The target is an alpha-L-glutamate ligase-related ATP-grasp domain protein from Haloferacales.

Target sequence: MRHGFTSRAGALFGVEPGEWDRYLSEYLVSEFVRQADYADRLFPDAVNTLRVVTLNDDADGPFVAGAVHRVGTAASAPVDNWSRGGLSVEIAGDGTLSDGARWSSAGELRWFDAHPDTGDPLAGVEMPGWPAVRERILWMAAALPSLPHIGWDVVLTDEGDGENDPGFVVIERNSHPGVETLQVHRPLLDDPRVRRFYERHGHA

Starting antibody Fv, numbered sequentially along each chain: VH: EVQLVESGGGLVQPGGSLRLSCAASGFTFSNFWIHWVRQAPGKGLEWVAKIQPDDDETYYADSVKGRFTISADTSKNTAYLQMNSLRAEDTAVYYCSRYLSFRFNRATAYWGQGTLVTVSS VL: DIQMTQSPSSLSASVGDRVTITCRASQDISNLLAWYQQKPGKAPKLLIYSAKKLESGVPSRFSGSRSGTDFTLTISSLQPEDFATYYCQQGYSSPQFTFGQGTKVEIK

The predicted pose of the binder on its target:
């Protein structure tokens, strides 16, 4: 439907998040963004996105409640959606990846320490640039104090130069994100910061 | 504390079968990949097989594929290695081991004491 | 299969010496390299994981480094308890988590 997308860059930094959603329908993101070589090596036939959930507690400021790398598979291609057979891979605080979880149509979880189609490793792989990406996402969350609960969907890129090119593109923002892809790895309420946030805001 | 205890080693003739056990304690058994690694006398380490007990996902080294079967019984916190069609080159100390951390590391940090399997006429 | 080539196969050293053991992977394995120490009659003990990360309880005289597909284990000042056989292991390619052939460190 369209090519390179300068208004997407505007939507990331100067446009309200709702306008971003209008440019990113259910359409294939690969026509707009070239994912980083790192992400491409995980699975080249899909755009492999991150889901990062931030909570902003007035007392503690914004923090990452959980983060996953969604990774496409032969079953899900050309998308990375977990419901279509993609993997959910947890991102630890230092950027290390976990085993990947895949949900079968029979309702059973399968776990993979390497990609089931390519054999490339998952568990133990260190995501390049995670601290910088996390810091930038938290900066954006702090700039949106009326939205204390955000699910960020982002694509890593190879072209980061700091303030003008942060090395990722936000492709979606959701104020009520589904958390199943995170909680398959661990319950979010096991984090006392998360529990405190939900108790204060009536979400628990 | 994390413990892994192998048992079931012994002397067996070529072509025979043997079943090894790896009894686990001190951790949530179903959460961790369990590995078998062997070491022939005077030789280095050779990875053999691994299983995820939660979903029974299994992998094998080419040298044992089709002859060995790894399994797990989560009700007993025990992994097994069924070894069939044994050959002289399968003679080794067999260790079971577990990854260092839950789902984030592929380095095996916890090892049992090993059990000796001797395949000889 | 990814082959891991260790060198040297053995070495003799004195207490206090700096010891360096290398391991070369036959292809890129990222940082997915572990180092183990094994004493006679004992199971291997993990020293280093992810190429450079020191396992809990391992003395700081042990360190790991990486340059491309070349990995190095260094013991900065050899102690009497460090005489053992050392193995590297790649954790990159499932299912064949291959080990190097080992390096025996002996007292001079």
């Amino acid at each position: 439907m369209r090519h390179g997308f300068t208004s997407r860059a505007g939507a990331l930094f100067g446009v309200e998040p709702g306008e971003w959603d209008r440019y990113l329908s259910e359409y294939l993101v690969s026509e707009f963004v070239r994912q980083a070589d790192y992400a491409d090596r995980l699975f080249p036939d899909a755009v492999n996105t991150l889901r990062v959930v931030t909570l902003n507690d007035d007392a503690d400021g914004p923090f990452v409640a959980g983060a996953v790398h969604r990774v496409g598979t032969a079953a899900s291609a050309p998308v990375d959606n977990w419901s279509r057979g993609g993997l959910s891979v947890e991102i630890a605080g230092d950027g290390t990846l976990s085993d990947g979880a895949r949900w079968s149509s029979a309702g059973e979880l399968r776990w993979f320490d390497a990609h089931p189609d390519t054999g490339d490793p998952l568990a133990g792989v260190e995501m390049p640039g995670w601290p910088a990406v996390r810091e930038r996402i938290l900066w954006m969350a702090a700039a949106l104090p009326s939205l204390p609960h955000i699910g960020w969907d982002v694509v890593l890129t190879d072209e980061g130069d700091g303030e003008n090119d942060p090395g990722f593109v936000v492709i979606e923002r959701n104020s009520h994100p589904g958390v199943e892809t995170l909680q398959v790895h661990r319950p979010l309420l096991d984090d006392p910061r998360v529990r405190r946030f939900y108790e204060r805001h009536g979400h628990a | 504390e994390v413990q892994l205890v192998e048992s079931g080693g012994g002397l067996v003739q070529p072509g025979g079968s043997l079943r090894l056990s790896c009894a686990a304690s001190g951790f949530t058994f179903s959460n961790f990949w369990i590995h078998w690694v062997r070491q022939a006398p005077g030789k280095g380490l050779e990875w053999v097989a691994k299983i995820q007990p939660d979903d029974d996902e299994t992998y094998y080294a080419d040298s044992v594929k089709g002859r060995f079967t790894i399994s797990a019984d989560t009700s007993k916190n025990t992994a097994y290695l069924q070894m069939n069609s044994l050959r002289a080159e399968d003679t080794a100390v067999y260790y079971c081991s577990r990854y260092l951390s839950f789902r984030f590391n592929r380095a095996t940090a916890y090892w049992g004491q090993g059990t000796l399997v001797t395949v000889s006429s | 299969d990814i082959q891991m080539t260790q060198s040297p196969s053995s070495l003799s050293a004195s207490v206090g010496d700096r010891v360096t053991i290398t391991c070369r992977a036959s292809q890129d394995i990222s940082n997915l390299l572990a180092w183990y120490q094994q004493k006679p009659g004992k199971a291997p003990k993990l020293l280093i994981y992810s190429a450079k990360k020191l396992e809990s309880g391992v003395p700081s005289r042990f360190s790991g480094s990486r340059s491309g597909t070349d990995f190095t284990l260094t013991i900065s000042s050899l102690q009497p308890e460090d005489f053992a056989t050392y193995y590297c292991q790649q954790g990159y390619s499932s299912p064949q988590f291959t080990f190097g052939q080992g390096t025996k460190v002996e007292i001079k």

All structures and binding changes here are computed by a structure prediction model, not measured.

## Light Tyr92→Pro + Ser94→Thr

In CDR-L3, light Tyr92 rests against target Pro121, while light Ser94 grazes target Ala114. Changing both is predicted to destabilize the complex severely, and the model cannot place the antibody reliably. Proline removes an aromatic surface and constrains the backbone, either of which could be responsible. The starting design remains the baseline.

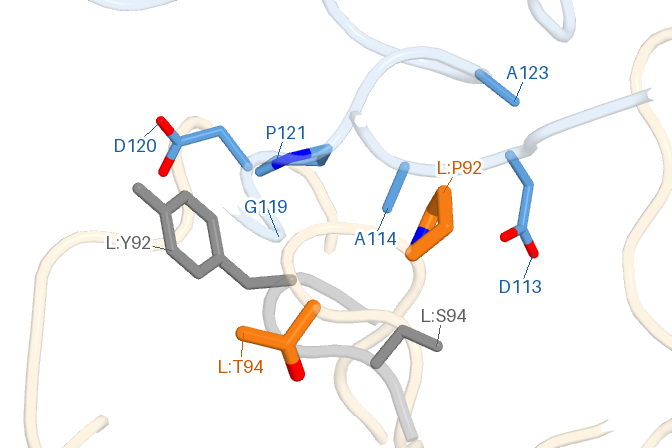
Light Tyr92→Pro + Ser94→Thr laid onto the earlier pose near target Ala114 and Pro121, with old side chains gray, new ones orange and target residues blue. The close-ups each come from a single predicted structure, whose polar contacts are dashed; some don't hold up in repeat predictions, and the text doesn't count them.

## Light Ser30→Asn + Gln96→Ser

Neither light Ser30 in CDR-L1 nor light Gln96 in CDR-L3 holds a lasting contact with the target. Predicted binding is improved, and this variant becomes the baseline.

Light Asn30 hydrogen-bonds to the backbone of target Glu126, while light Ser96 stays clear. Heavy Arg103 trades packing against target Asp99 and Trp111 for a salt bridge to Asp99 and a hydrogen bond to Ser98, and light Lys53 loses its salt bridge to target Glu126. The new polar contacts may outweigh the losses.

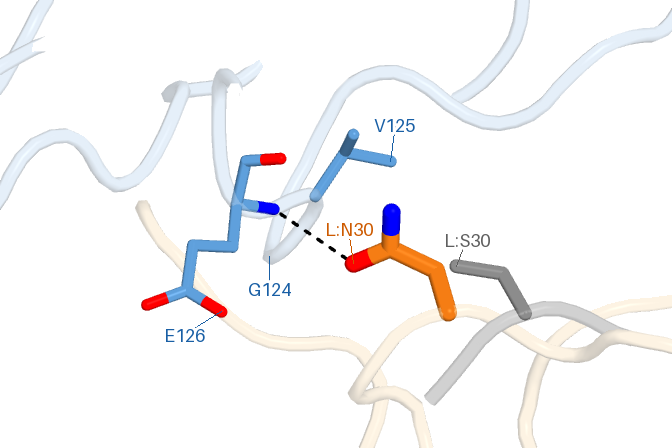
Light Ser30→Asn beside target Gly124, Val125 and Glu126.

## Heavy Asp55→Ser + Phe104→Thr

Heavy Asp55 in CDR-H2 forms a salt bridge with target Arg110. Heavy Phe104 in CDR-H3 lies across target Glu90, Ala92, Thr96, Leu97 and Ser98. The calculation strongly disfavors the pair and finds no dependable binding arrangement. Giving up a charge pair and a broad ring together may be too much.

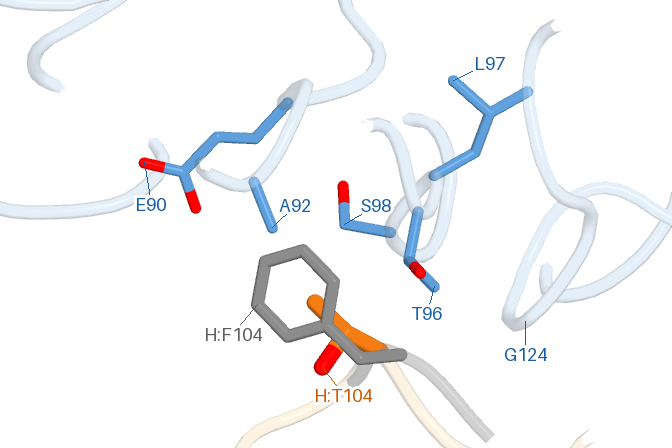
Heavy Phe104→Thr with target Ala92, Thr96, Leu97 and Ser98.

## Heavy Arg103→Gln + light Lys52→Phe

Heavy Arg103 pairs its charge with target Glu90 and Asp99 and hydrogen-bonds to Ser98 and His185. Light Lys52 in CDR-L2 has no regular partner. Predicted binding is sharply reduced, leaving the pose uncertain. The arginine is the likelier loss, since neutral glutamine cannot balance those acidic side chains.

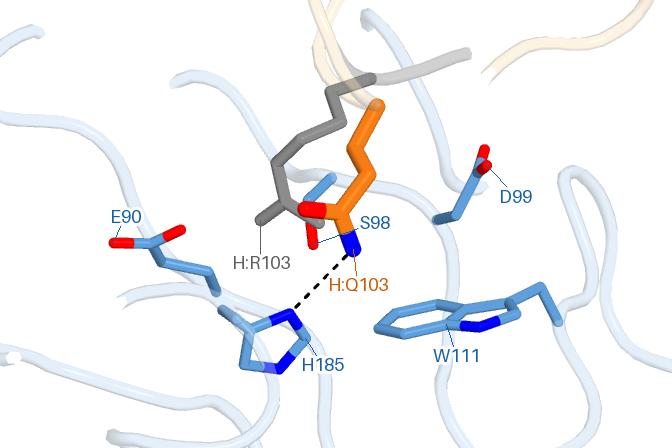
Heavy Arg103→Gln among target Glu90, Ser98, Asp99 and His185.

## Heavy Phe102→Tyr + Arg106→His

Heavy Phe102 only brushes target Asp99. Heavy Arg106 grips target Asp113 through a salt bridge and a backbone hydrogen bond, and leans on Pro121 and Ala123. The variant is heavily disfavored by the calculation, with no trustworthy pose. Histidine is shorter and mostly uncharged, so it probably cannot maintain that grip.

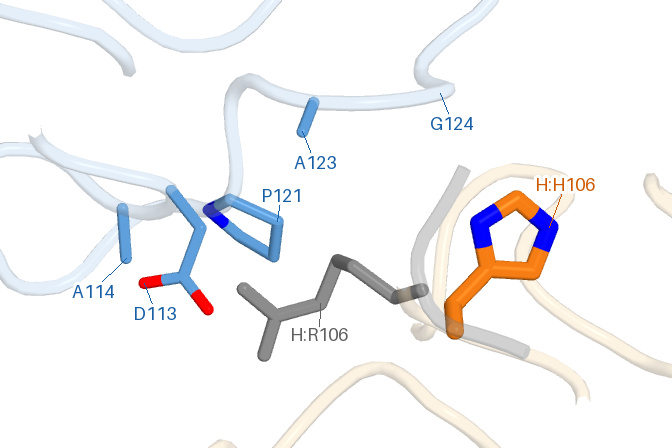
Heavy Arg106→His near target Asp113, Pro121 and Ala123.

## Heavy Phe102→Tyr + Arg106→Phe

The same change beside target Asp99 now comes with phenylalanine in place of the arginine that holds target Asp113. Predicted binding is again greatly reduced, and the docking is unresolved. Phenylalanine offers bulk but neither charge nor a side-chain hydrogen bond. That points to a need for heavy Arg106, although heavy Tyr102 is common to both variants and cannot be cleared.

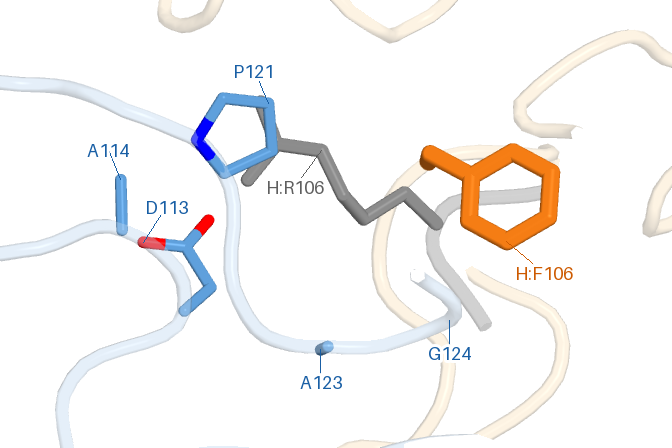
Heavy Arg106→Phe near target Asp113, Pro121 and Ala123.

## Heavy Phe104→Val + light Lys53→Ser

Heavy Phe104 covers the patch around target Leu97. At its edge, light Lys53 makes a salt bridge to target Asp94 and a hydrogen bond to Thr96. These changes are predicted to destabilize the complex badly, and no convincing pose emerges. Shortening both side chains plausibly strips too much support from one region.

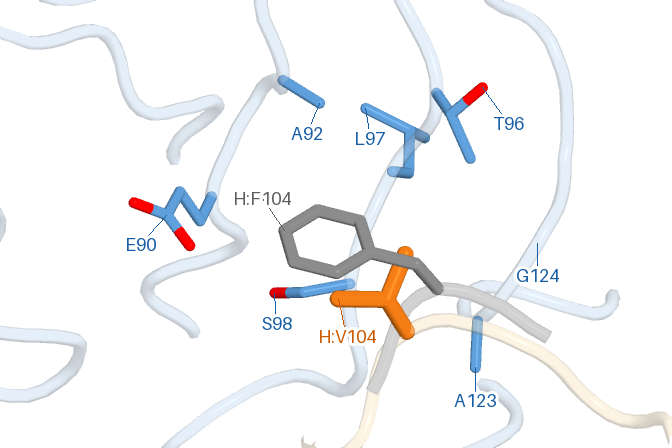
Heavy Phe104→Val facing target Glu90, Ala92 and Thr96 through Ser98.

## Heavy Glu57→Asp + Phe102→Lys

Heavy Glu57 in CDR-H2 stands apart from the target, and heavy Phe102 skims target Asp99. The calculation favors this pair, which becomes the new baseline. Heavy Asp57 stays out of contact and heavy Lys102 touches Asp99 just as lightly, so contacts do not explain the gain. A positive charge near an acidic surface may help from a distance.

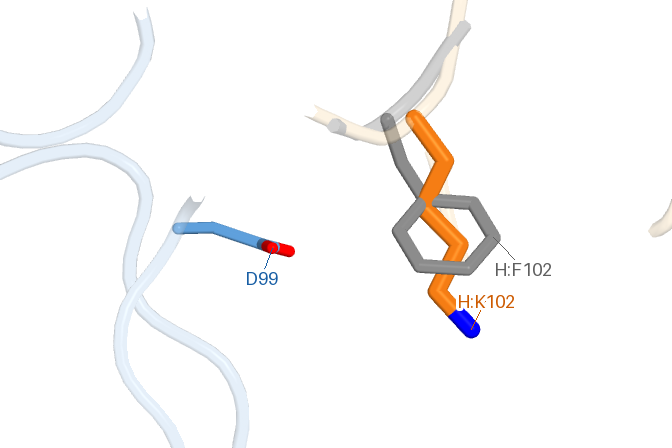
Heavy Phe102→Lys next to target Asp99.

## Light Ser50→Gly + Pro95→Ser

Light Ser50 in CDR-L2 has a faint contact with target Gly124, and light Pro95 in CDR-L3 has no consistent partner. The variant is predicted to stabilize the complex, so both changes join the baseline. Neither new residue engages the target. Any benefit is presumably indirect, perhaps from loops that settle more freely.

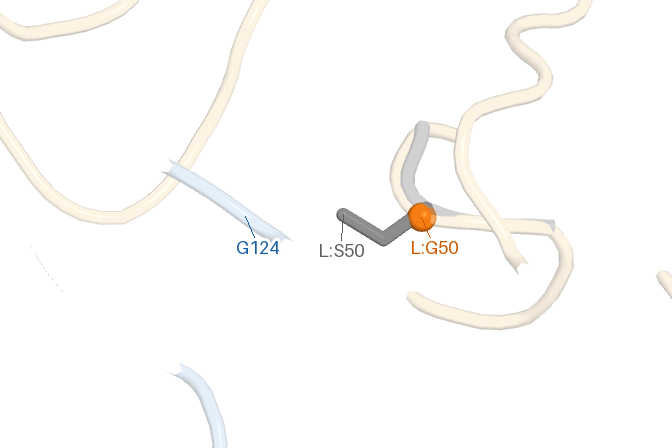
Light Ser50→Gly beside target Gly124.

## Heavy Tyr99→Lys + Phe104→Thr

Heavy Tyr99 in CDR-H3 hydrogen-bonds to target Asp113, and heavy Phe104 spans the Leu97 patch of the target. Predicted binding is essentially unchanged, and the baseline stays.

Heavy Lys99 finds no stable partner, while heavy Thr104 keeps only target Thr96 and Ser98. Heavy Arg103 gains packing against target Asp99, and heavy Arg106 loses its backbone hydrogen bond to target Asp113. The contacts do not account for this tolerance, but evidently neither aromatic residue is indispensable in every setting.

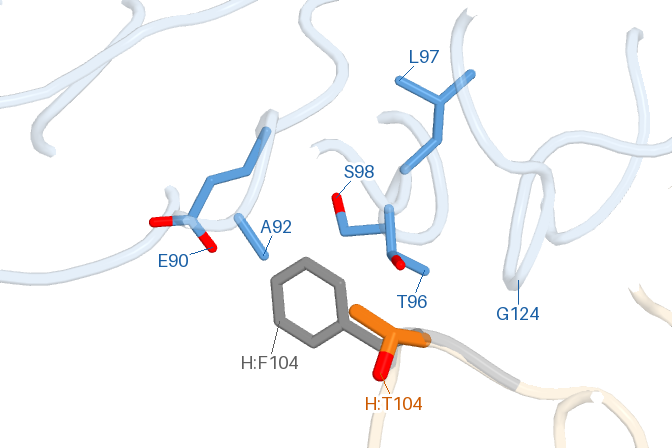
Heavy Phe104→Thr with target Thr96, Leu97 and Ser98.

## Heavy Arg103→Gln + light Asn30→Arg

Heavy Arg103 bridges target Glu90 and Asp99 and bonds to Ser98 and His185, while light Asn30 now sits against target Val125. Predicted binding is reduced by a wide margin.

Heavy Gln103 merely rests on target Ser98. Light Arg30 keeps the Val125 contact and gains a salt bridge to target Asp120, but presses against the like-charged Arg41. The lost polar network is a likely cause, possibly compounded by repulsion.

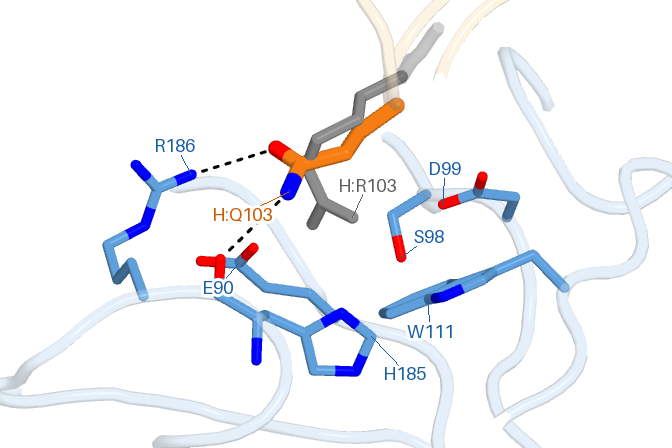
Heavy Arg103→Gln among target Glu90, Ser98, Asp99 and His185.

## Heavy Tyr99→Phe + light Ser94→Leu

Heavy Tyr99 offers its hydroxyl to target Asp113, and light Ser94 just reaches target Ala114. The calculation disfavors the variant. Heavy Phe99 cannot make the hydrogen bond, and light Leu94 only brushes target Ala114 and Gly119. Since the heavy Lys99 variant lost that bond without a net cost, the trouble may be a nonpolar ring beside an acid, or the bulkier leucine.

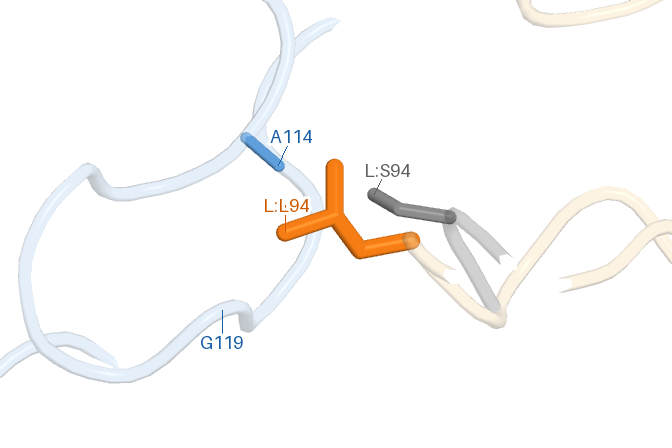
Light Ser94→Leu near target Ala114 and Gly119.

## Heavy Lys102→Pro + Phe104→Thr

Heavy Lys102 lightly touches target Asp99 and Trp111, and heavy Phe104 covers the target's Leu97 patch. A large destabilization of the complex is predicted. Heavy Pro102 still grazes Asp99, but heavy Thr104 retains only target Ser98. Threonine was tolerated here alongside heavy Lys99, so context seems to matter: proline removes a charge and may distort CDR-H3.

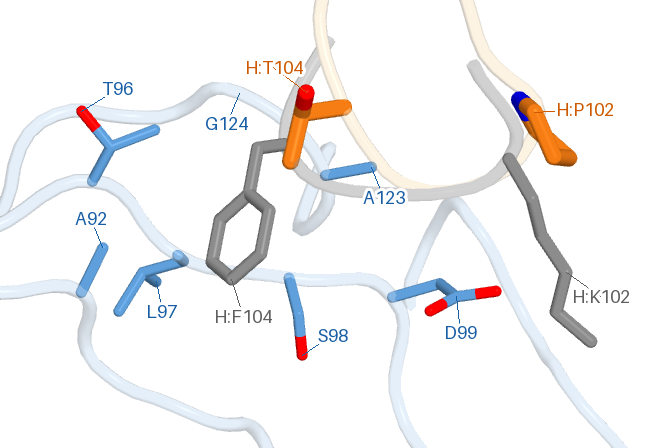
Heavy Phe104→Thr + Lys102→Pro near target Thr96 through Asp99.

## Light Leu32→Ile + Ser94→Ile

Light Leu32 in CDR-L1 nestles against target Pro121 and Gly124, with light Ser94 at the fringe of target Ala114. Predicted binding is reduced. Light Ile32 adds a contact with target Val125 and light Ile94 sits more firmly on Ala114, yet heavy Tyr99 loses its hydrogen bond to target Asp113. The β-branched side chains may nudge the interface out of alignment.

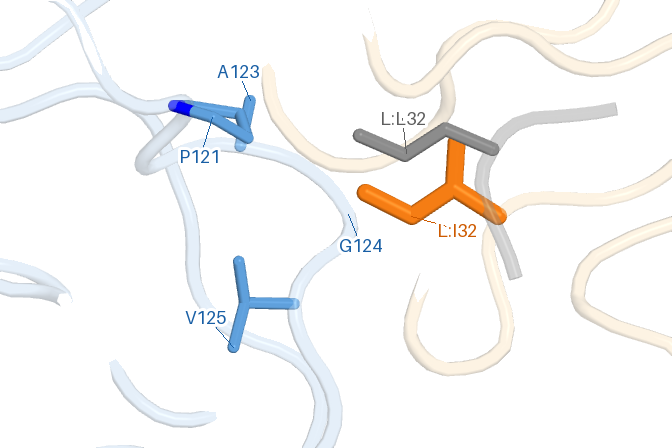
Light Leu32→Ile against target Pro121, Gly124 and Val125.

## Heavy Asn105→Leu + light Tyr92→Phe

Heavy Asn105 skims target Ala123 and Gly124. Light Tyr92 lies on target Pro121 and, in this baseline, hydrogen-bonds to Arg41. The pair is strongly disfavored by the calculation. Light Phe92 keeps the packing but loses the bond, while heavy Leu105 gains nothing new. The missing hydroxyl may matter, or asparagine may help shape CDR-H3.

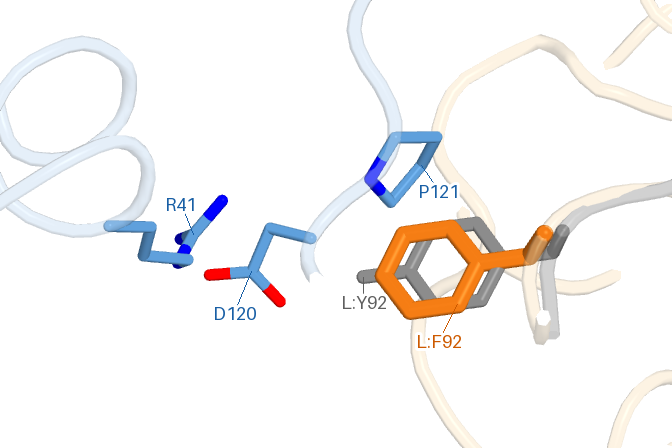
Light Tyr92→Phe with target Arg41, Asp120 and Pro121.

## Heavy Lys102→Phe + light Asn30→Ser

Both changes restore starting residues, replacing a lysine at the edge of target Asp99 and Trp111 and an asparagine against target Val125. They are predicted to destabilize the complex. Heavy Phe102 drifts out of contact, and light Ser30 hardly reaches Val125. This suggests that at least one of the two contributed to the earlier gains.

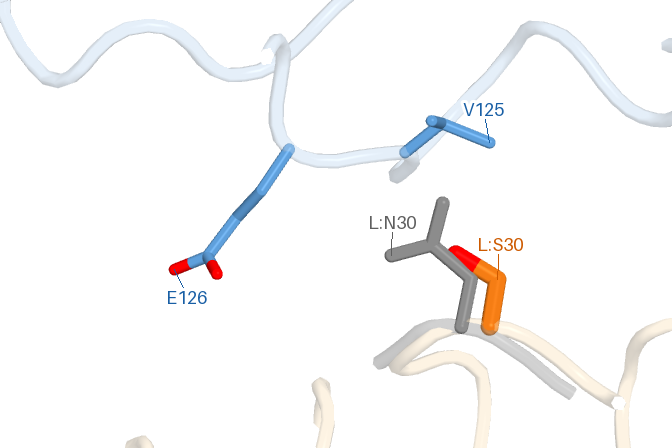
Light Asn30→Ser beside target Val125 and Glu126.

## Heavy Phe104→Pro + Asn105→Ser

Heavy Phe104 fills the patch around target Leu97, and heavy Asn105 brushes target Ala123 and Gly124. Predicted binding is steeply reduced. Heavy Pro104 only grazes those last two residues, and heavy Ser105 disengages. Heavy Tyr99 also loses its hydrogen bond to target Asp113, as does heavy Arg103 with target Ser98 and His185, suggesting a disturbance throughout the loop.

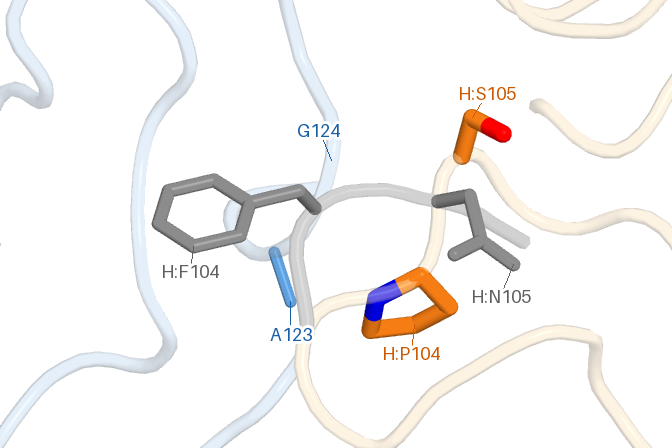
Heavy Phe104→Pro + Asn105→Ser near target Ala123 and Gly124, with the old binder laid onto the new pose.

## What this target wants

The best design carries heavy Glu57→Asp + Phe102→Lys and light Ser30→Asn + Ser50→Gly + Pro95→Ser + Gln96→Ser. Its interface is modelled with confidence, and its predicted binding is greatly improved over the start.

Final sequence: VH: EVQLVESGGGLVQPGGSLRLSCAASGFTFSNFWIHWVRQAPGKGLEWVAKIQPDDDDTYYADSVKGRFTISADTSKNTAYLQMNSLRAEDTAVYYCSRYLSKRFNRATAYWGQGTLVTVSS VL: DIQMTQSPSSLSASVGDRVTITCRASQDINNLLAWYQQKPGKAPKLLIYGAKKLESGVPSRFSGSRSGTDFTLTISSLQPEDFATYYCQQGYSSSSFTFGQGTKVEIK

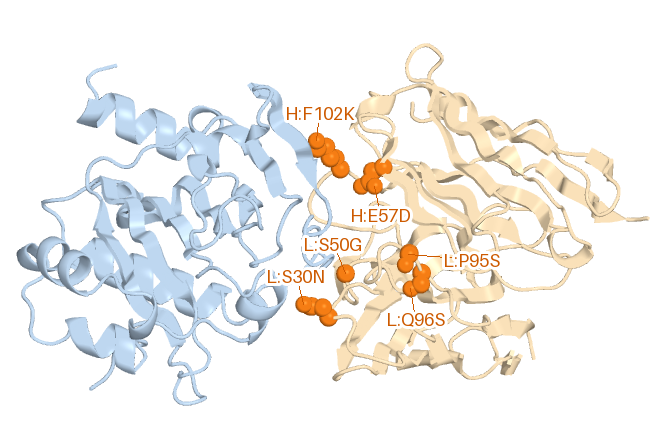
The final complex, with the target pale blue, the binder pale orange and side chains that differ from the start as orange spheres.

The predictions favor long, positive side chains facing the target's acids: heavy Arg103 at Glu90 and Asp99, heavy Arg106 at Asp113, and light Lys53 at Asp94. Heavy Trp33 and Tyr99 also meet target Asp113, while heavy Asp55 answers target Arg110. Heavy Phe104 gives the broadest coverage of the target's Leu97 patch, though threonine passes in one combination. Light Leu32 and Tyr92 supply nonpolar surface for target Pro121, with the tyrosine hydroxyl reaching Arg41.

Because changes came in pairs, individual credit remains uncertain. Still, the predicted gains come from the margins, with heavy Lys102, light Asn30 and small residues in the light loops. The calculations argue against neutralizing the salt bridges, introducing proline at the CDR-H3 tip or light position 92, enlarging light Ser94, and placing a positive charge beside target Arg41.